Side-chain changes in a minibinder against a putative pre-16S rRNA nuclease

The target is a putative pre-16S rRNA nuclease from Pseudomonadota.

Target sequence: MTETLLGFDFGIRRIGIAVGNTLTGASRPLCVVASEPLAARWAAIAAVVAEWQPQRLVVGRPRHPDGAPLPVTPQCERFARQLEGRFGLPVELVDENFSSVEARSERAGAREGGKAGAPGPSRRVSAGEPIDAEAAAVILRQYLSSR

Starting binder sequence: DDDDEDDKATILITRLVMKIARRLRRKLGGGASPEEYRRELRRAVKLIAKAAAEDEEAFIDFVAAN

Predicted complex (target, then binder):
Amino acid sequence: MTETLLGFDFGIRRIGIAVGNTLTGASRPLCVVASEPLAARWAAIAAVVAEWQPQRLVVGRPRHPDGAPLPVTPQCERFARQLEGRFGLPVELVDENFSSVEARSERAGAREGGKAGAPGPSRRVSAGEPIDAEAAAVILRQYLSSR
Amino acid sequence: DDDDEDDKATILITRLVMKIARRLRRKLGGGASPEEYRRELRRAVKLIAKAAAEDEEAFIDFVAAN
């Protein structure tokens, strides 16, 4: 049976959100929501859940390369419990290792370093998904691949 | 526990947004467009977040009345 999933990259300042499904195993970034104030966080998350009507949620759990927790790790675990309690959906934690962060950083660098010389004016083009939403898509893809 | 008040208000916010979204989704069956759904839901999210931040106690009372 096909499930629609939402993936979350929890951070102290921002929360990245992605969507995927079990049929294709594909994931894509959706958006980034502010972690504070809490009223705004939960209103925005509720709106995403309401729009996509997922059957399962996935939350990244970052760790040091040796497996030690980061300061944010227990906050990610609390966030997962809050999601489960508030939406009544199963929530899976996916251990996120340093190699995944490095691969994402190398991919971003490859896109920017494709031409010789400095980039044009330092102003970024204002389109595209934020980096945090891309991180959520990576987390969700990892979950879908490991099933 | 030190998060009890925050948890209470944010739980009510979550329930309210889900309720509003359900009402708006029913309007899709009556001819409203997906763009209109998203616009109205985004507006509701902004108003709810602002109301809860400005006066949490009044917000809780409002949600209880509706």

All structures and binding outcomes described here are computed predictions, not measurements.

Round 1 changes R to W at position 25, in the binder's first helix, and predicted binding is greatly reduced. R25 hydrogen bonds to the backbone of the target's A50 and E51, at the end of a helix. With tryptophan, the complex cannot be modelled reliably. Helix ends expose carbonyl oxygens that suit arginine's long, positively charged side chain, and a rigid ring probably cannot reach them in the same way. The starting design stays.

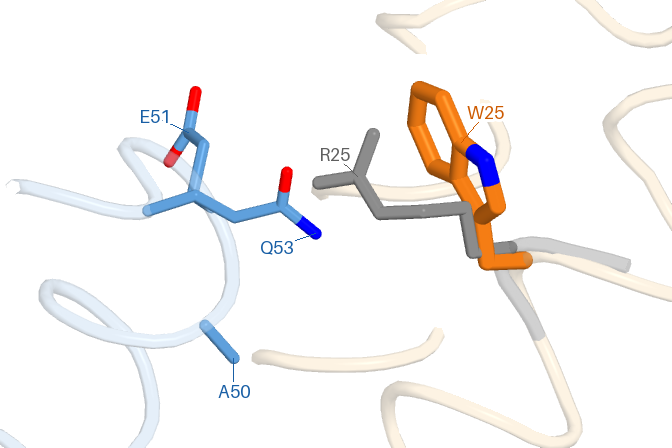
R to W at binder position 25 near target A50, E51 and Q53, with the old side chain gray, the new one orange and target residues blue. The close-ups each come from a single predicted structure, whose polar contacts are dashed; the text follows the consensus of the predictions, so the two can differ.

In round 2, T to S at position 10 is expected to hurt a great deal. T10, in the first helix, rests against the target's L38 and W42 and hydrogen bonds to its R86. Serine keeps the contact with W42 and still bonds to R86, but loses L38. Elsewhere, binder I11 loses target R86 while binder R25 gains target Q53. Removing a methyl group while keeping the hydroxyl may leave too polar a side chain for this oily patch.

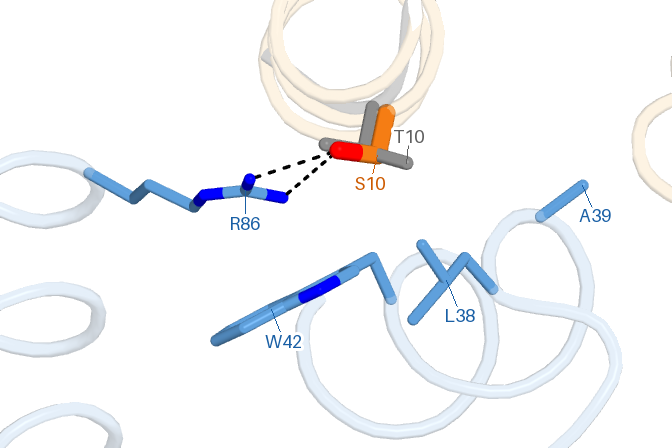
T to S at binder position 10, with target L38, A39, W42 and R86.

Round 3 tries Y to D at position 37, which is predicted to impair binding severely. Y37, in the second helix, only grazes the target's A50 and E51. Aspartate makes no lasting contact, and binder R25 loses its hydrogen bond to the E51 backbone. A negative charge near E51 is a plausible cause, as is the loss of a ring that may support neighbouring side chains.

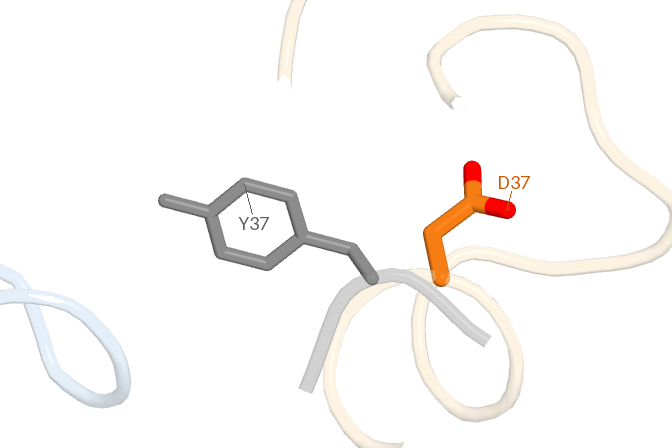
Y to D at binder position 37, with the old binder laid onto the new pose and no target residue near enough to draw.

With R to E at position 38 in round 4, predicted binding is sharply reduced. The binder's R38, also in the second helix, lies against the target's E51 and forms a salt bridge with it. The glutamate variant has no dependable bound structure. Reversing the charge presumably turns attraction into repulsion, which agrees with the previous round's result for an acid in this region.

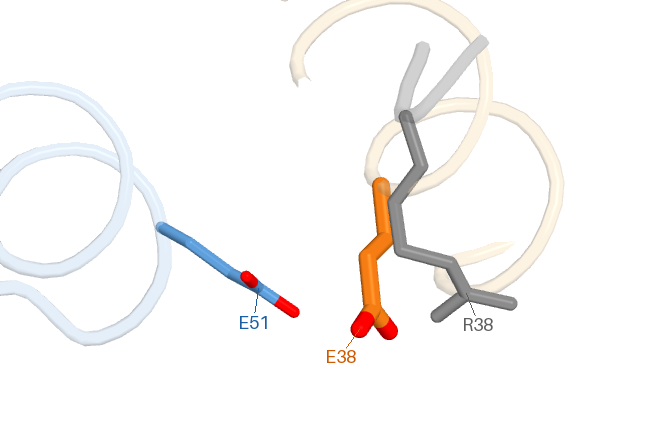
R to E at binder position 38, with target E51.

Round 5 changes V to M at position 17, and this is expected to hurt badly. V17, in the first helix, sits against the target's A43, A46 and A47. Methionine touches the same residues, so the contacts alone do not explain the result. Alanines form a shallow surface that allows helices to approach closely, and a longer, more flexible side chain may fit it less well.

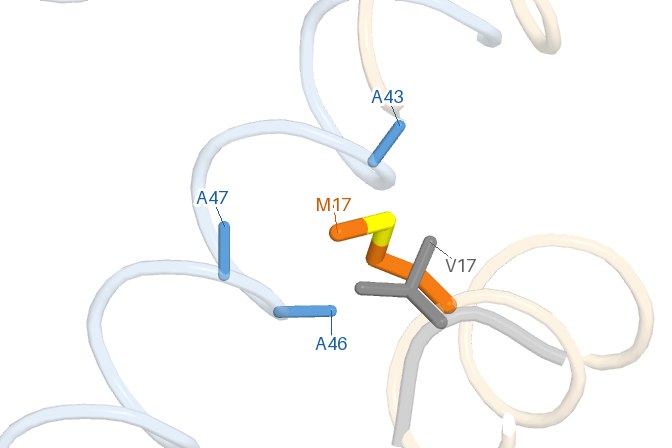
V to M at binder position 17, with target A43, A46 and A47.

A to F at position 21, in round 6, is predicted to impair binding heavily. A21 lies one turn further along the first helix and just brushes the target's A50. With phenylalanine, no trustworthy complex emerges. A light contact does not imply spare room, and the ring may be too large for the space between the helices.

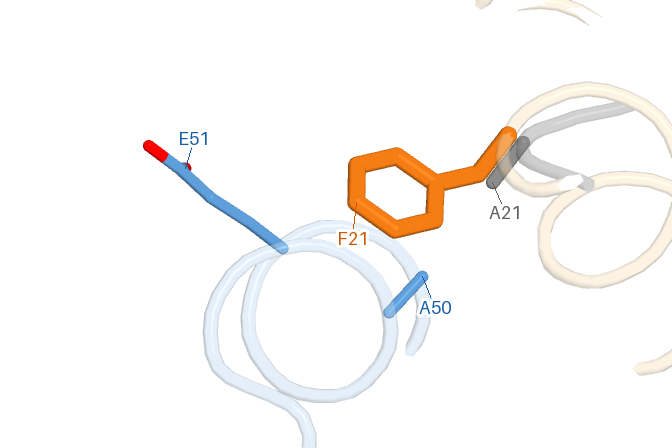
A to F at binder position 21, with target A50 and E51.

Round 7 makes the change I to A at position 11, and predicted binding is much reduced. I11, in the first helix, lies against the target's R86. The alanine variant cannot be placed on the target with any certainty. Although arginine is charged at its tip, its stem is hydrocarbon, and alanine is probably too short to cover it.

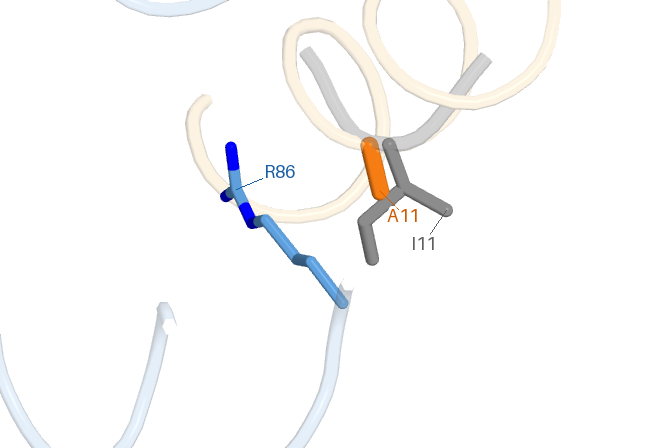
I to A at binder position 11, with target R86.

In round 8, D to E at position 7 is expected to hurt. D7, early in the first helix, forms salt bridges with the target's R78 and R86. Glutamate, longer by one methylene group, keeps these, and binder Y37 gains contact with target E51. Nothing in these contacts accounts for the decline, and the starting design remains the best design so far.

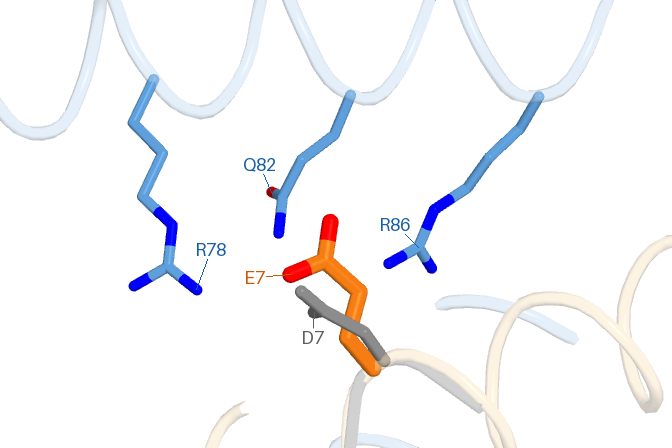
D to E at binder position 7, with target R78, Q82 and R86.

Round 9 returns to position 25 with R to F, and predicted binding is drastically reduced. The phenylalanine side chain cannot donate the hydrogen bonds that R25 makes to the backbone of the target's A50 and E51, and the modelling finds no convincing complex. Together with the tryptophan result, this suggests that aromatic bulk is no substitute for arginine's reach and polar tip.

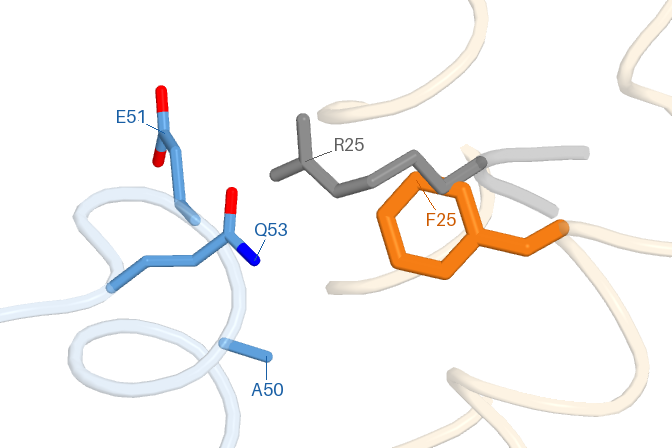
R to F at binder position 25, with the variant laid onto the earlier design's pose and target A50, E51 and Q53 drawn.

Round 10 changes I to A at position 13, and predicted binding is improved. I13, in the first helix, touches the target's A39 and A43, whereas alanine has no consistent target contact in this model. The contacts therefore offer no direct explanation. A smaller side chain may let the helix settle more comfortably against the target, and alanine also favors helical structure. The change is carried forward, making this the best design so far.

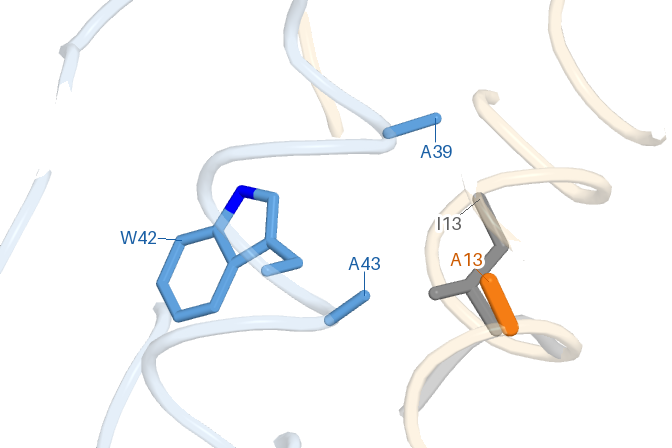
I to A at binder position 13, with target A39, W42 and A43.

T to E at position 14, in round 11, is expected to hurt considerably. T14, in the first helix, rests against the target's F87. Glutamate keeps that contact, adds the target's A46 and R86, and forms a salt bridge with R86, while binder T10 loses its hydrogen bond to that arginine. The likely cost is placing a charge against nonpolar A46 and F87, where it must give up contact with water. A new salt bridge need not repay that cost.

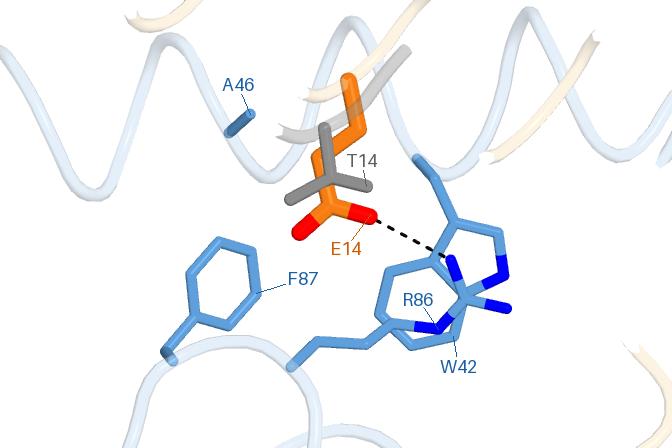
T to E at binder position 14, with target W42, A46, R86 and F87.

Round 12 tries T to A at position 10, which is predicted to improve binding. In the best design so far, T10 touches the target's L38, A39 and W42 and hydrogen bonds to R86. Alanine keeps L38 and W42 but gives up A39 and the hydrogen bond, while binder M18 regains contact with target F87. Serine, which kept the hydrogen bond but lost L38, fared much worse, although that was with I13 still present. The inference is that a small nonpolar fit matters more here than a hydroxyl. A10 joins A13 in the best design so far.

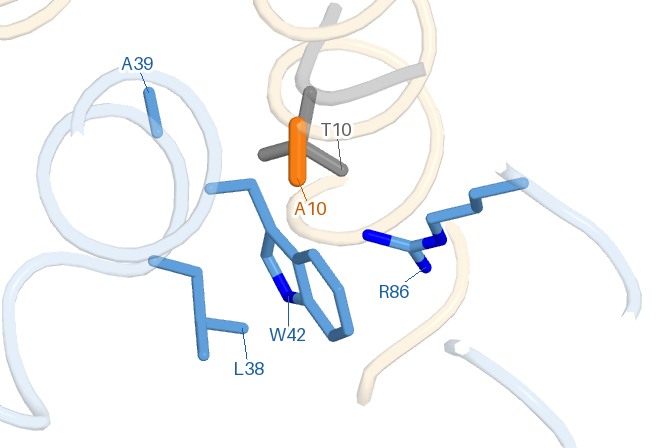
T to A at binder position 10, with target L38, A39, W42 and R86.

In round 13, A to I at position 52 leaves predicted binding greatly reduced. A52, in the second helix, only skims the target's A39. Isoleucine makes fuller contact there, but binder A49 loses the target's A40, and the distant binder R25 loses its bond to the target's E51 backbone. The branched side chain may act as a wedge, gaining a local contact while shifting the rest of the binder.

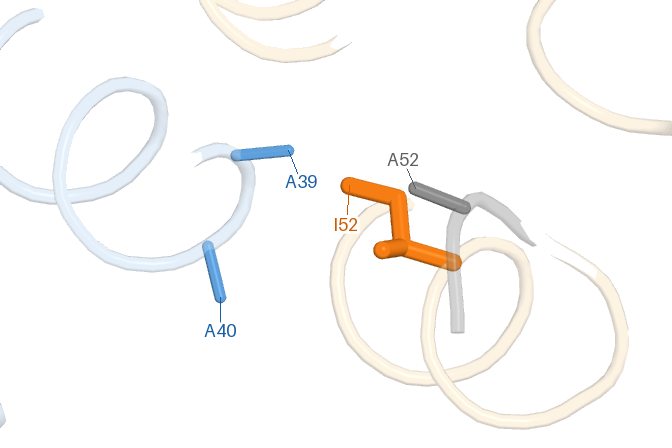
A to I at binder position 52, with target A39 and A40.

Round 14 changes L to W at position 41, and this is predicted to impair binding strongly. L41, in the second helix, lies against the target's A47. Tryptophan extends the contact to the target's A50 and E51, and binder V45 also gains A47. These added contacts do not explain the decline, though the large ring may disturb the fit on a surface with no deep pocket to receive it.

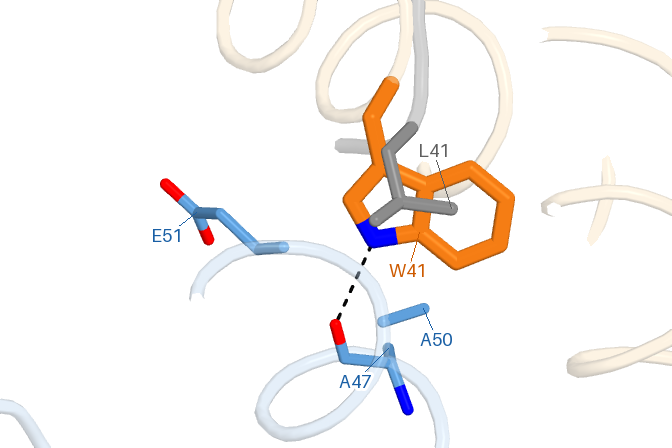
L to W at binder position 41, with the old binder laid onto the new pose and target A47, A50 and E51 drawn.

L to D at position 41, in round 15, is also expected to hurt a great deal. Leucine's contact with the target's A47 gives way to a model too uncertain to read. Aspartate would put a negative charge against a nonpolar surface, close to the target's E51. Taken with the tryptophan result, this suggests that the position needs a hydrophobic side chain of moderate size.

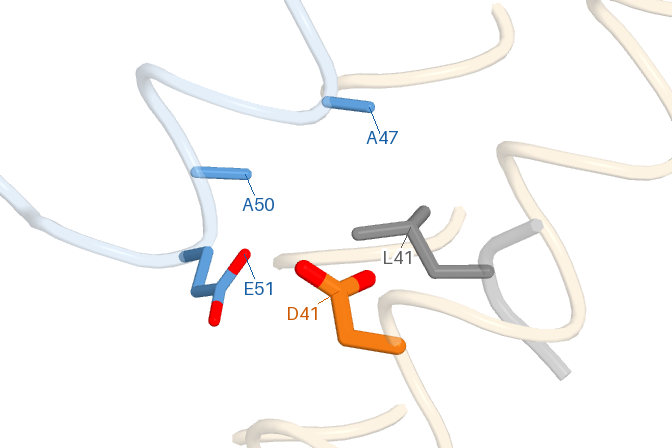
L to D at binder position 41, with target A47, A50 and E51.

Round 16 makes the change D to W at position 3, and predicted binding is essentially unchanged. D3 lies near the start of the first helix. It formed a salt bridge with the target's R78 in the starting design, but is only loosely in touch with it in the best design so far. Tryptophan finds no stable contact. Tolerance of so different a side chain suggests that this position now contributes little, and D3 stays.

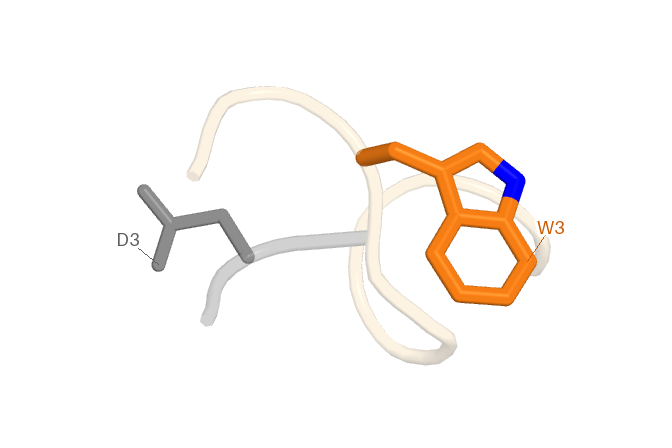
D to W at binder position 3, with the old binder laid onto the new pose and no target residue near enough to draw.

In round 17, A to Q at position 9 is predicted to impair binding. Both side chains at this position in the first helix make only glancing contact with the target's A39, so the contacts leave the result unexplained. The longer, polar glutamine offers no visible gain, and A9 is retained.

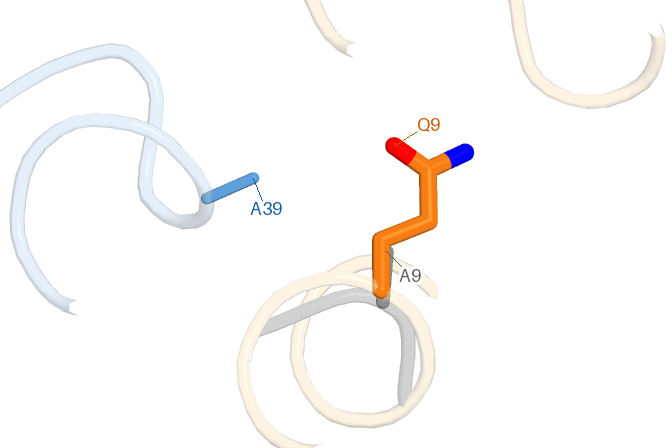
A to Q at binder position 9, with target A39.

Round 18 tries I to L at position 11, and predicted binding stays about the same. I11 is by now only lightly in contact with the target's R86. Leucine sits against it more fully, while binder R25 loses its hydrogen bond to the target's E51 backbone. Set beside the large decline with alanine, this suggests that hydrophobic bulk matters here more than the exact branching. I11 is kept.

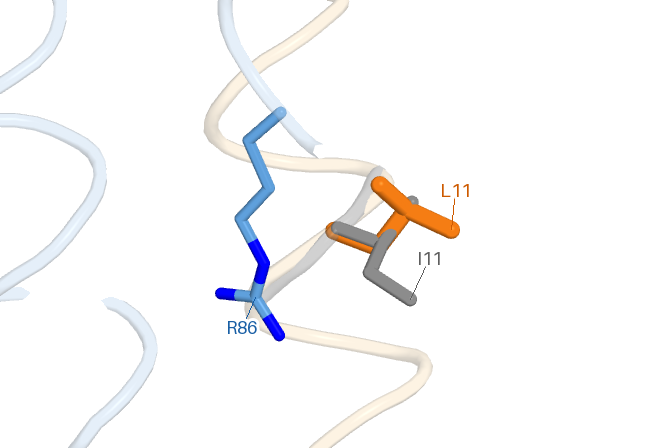
I to L at binder position 11, with target R86.

Round 19 changes D to E at position 7 again, and this time predicted binding is improved. In the best design so far, D7 forms a salt bridge with the target's R86 but no longer with R78. Glutamate keeps the R86 bridge and adds a hydrogen bond to the target's Q82. The same change was unfavorable in round 8, before positions 10 and 13 became alanine. Those smaller side chains may seat the helix so that glutamate's extra length becomes useful, showing that a change must be judged in its context. E7 is carried forward.

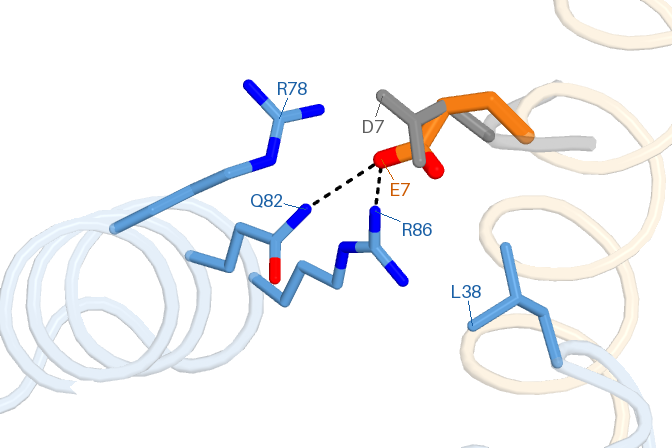
D to E at binder position 7, with target L38, R78, Q82 and R86.

The best design overall combines I to A at position 13, T to A at position 10 and D to E at position 7. Its predicted binding is greatly improved over the start, and its interface is modelled with confidence.

Final binder sequence: DDDDEDEKAAILATRLVMKIARRLRRKLGGGASPEEYRRELRRAVKLIAKAAAEDEEAFIDFVAAN

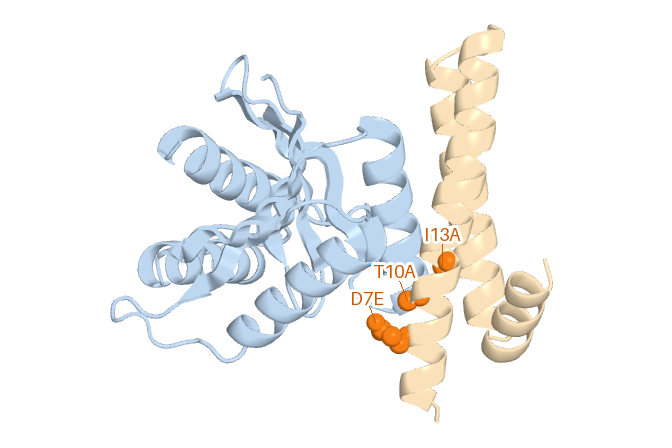
The whole final complex, with the target pale blue, the binder pale orange and the side chains that differ from the start as orange spheres.

The predictions favor a close, mostly nonpolar fit against the target's alanine-rich helix. On the binder's first helix, that means small side chains at A10, against target L38 and W42, and at A13, which in the final model touches target A39. It also means a compact V17 against target A43, A46 and A47, an uncharged T14 against target F87, and hydrophobic bulk at position 11 near target R86. On the second helix, a medium-sized L41 covers target A47. Binder M18, V45 and A49 complete the nonpolar surface, though none was varied.

At the edges, the predictions favor matching polar groups. An acid at binder position 7 pairs with target R86, and glutamate, which also reaches target Q82, is preferred once A10 and A13 are in place. At the other end, binder R25 hydrogen bonds to target Q53 and the backbone of A50 and E51, while binder Y37 and R38 lie against E51.

The predictions disfavor acids at binder positions 14, 37, 38 and 41, aromatic rings at 21, 25 and 41, serine at 10, alanine at 11, and the larger side chains tried at 9, 17 and 52. On this shallow surface, they favor a snug fit over added bulk, even when the bulk brings new contacts.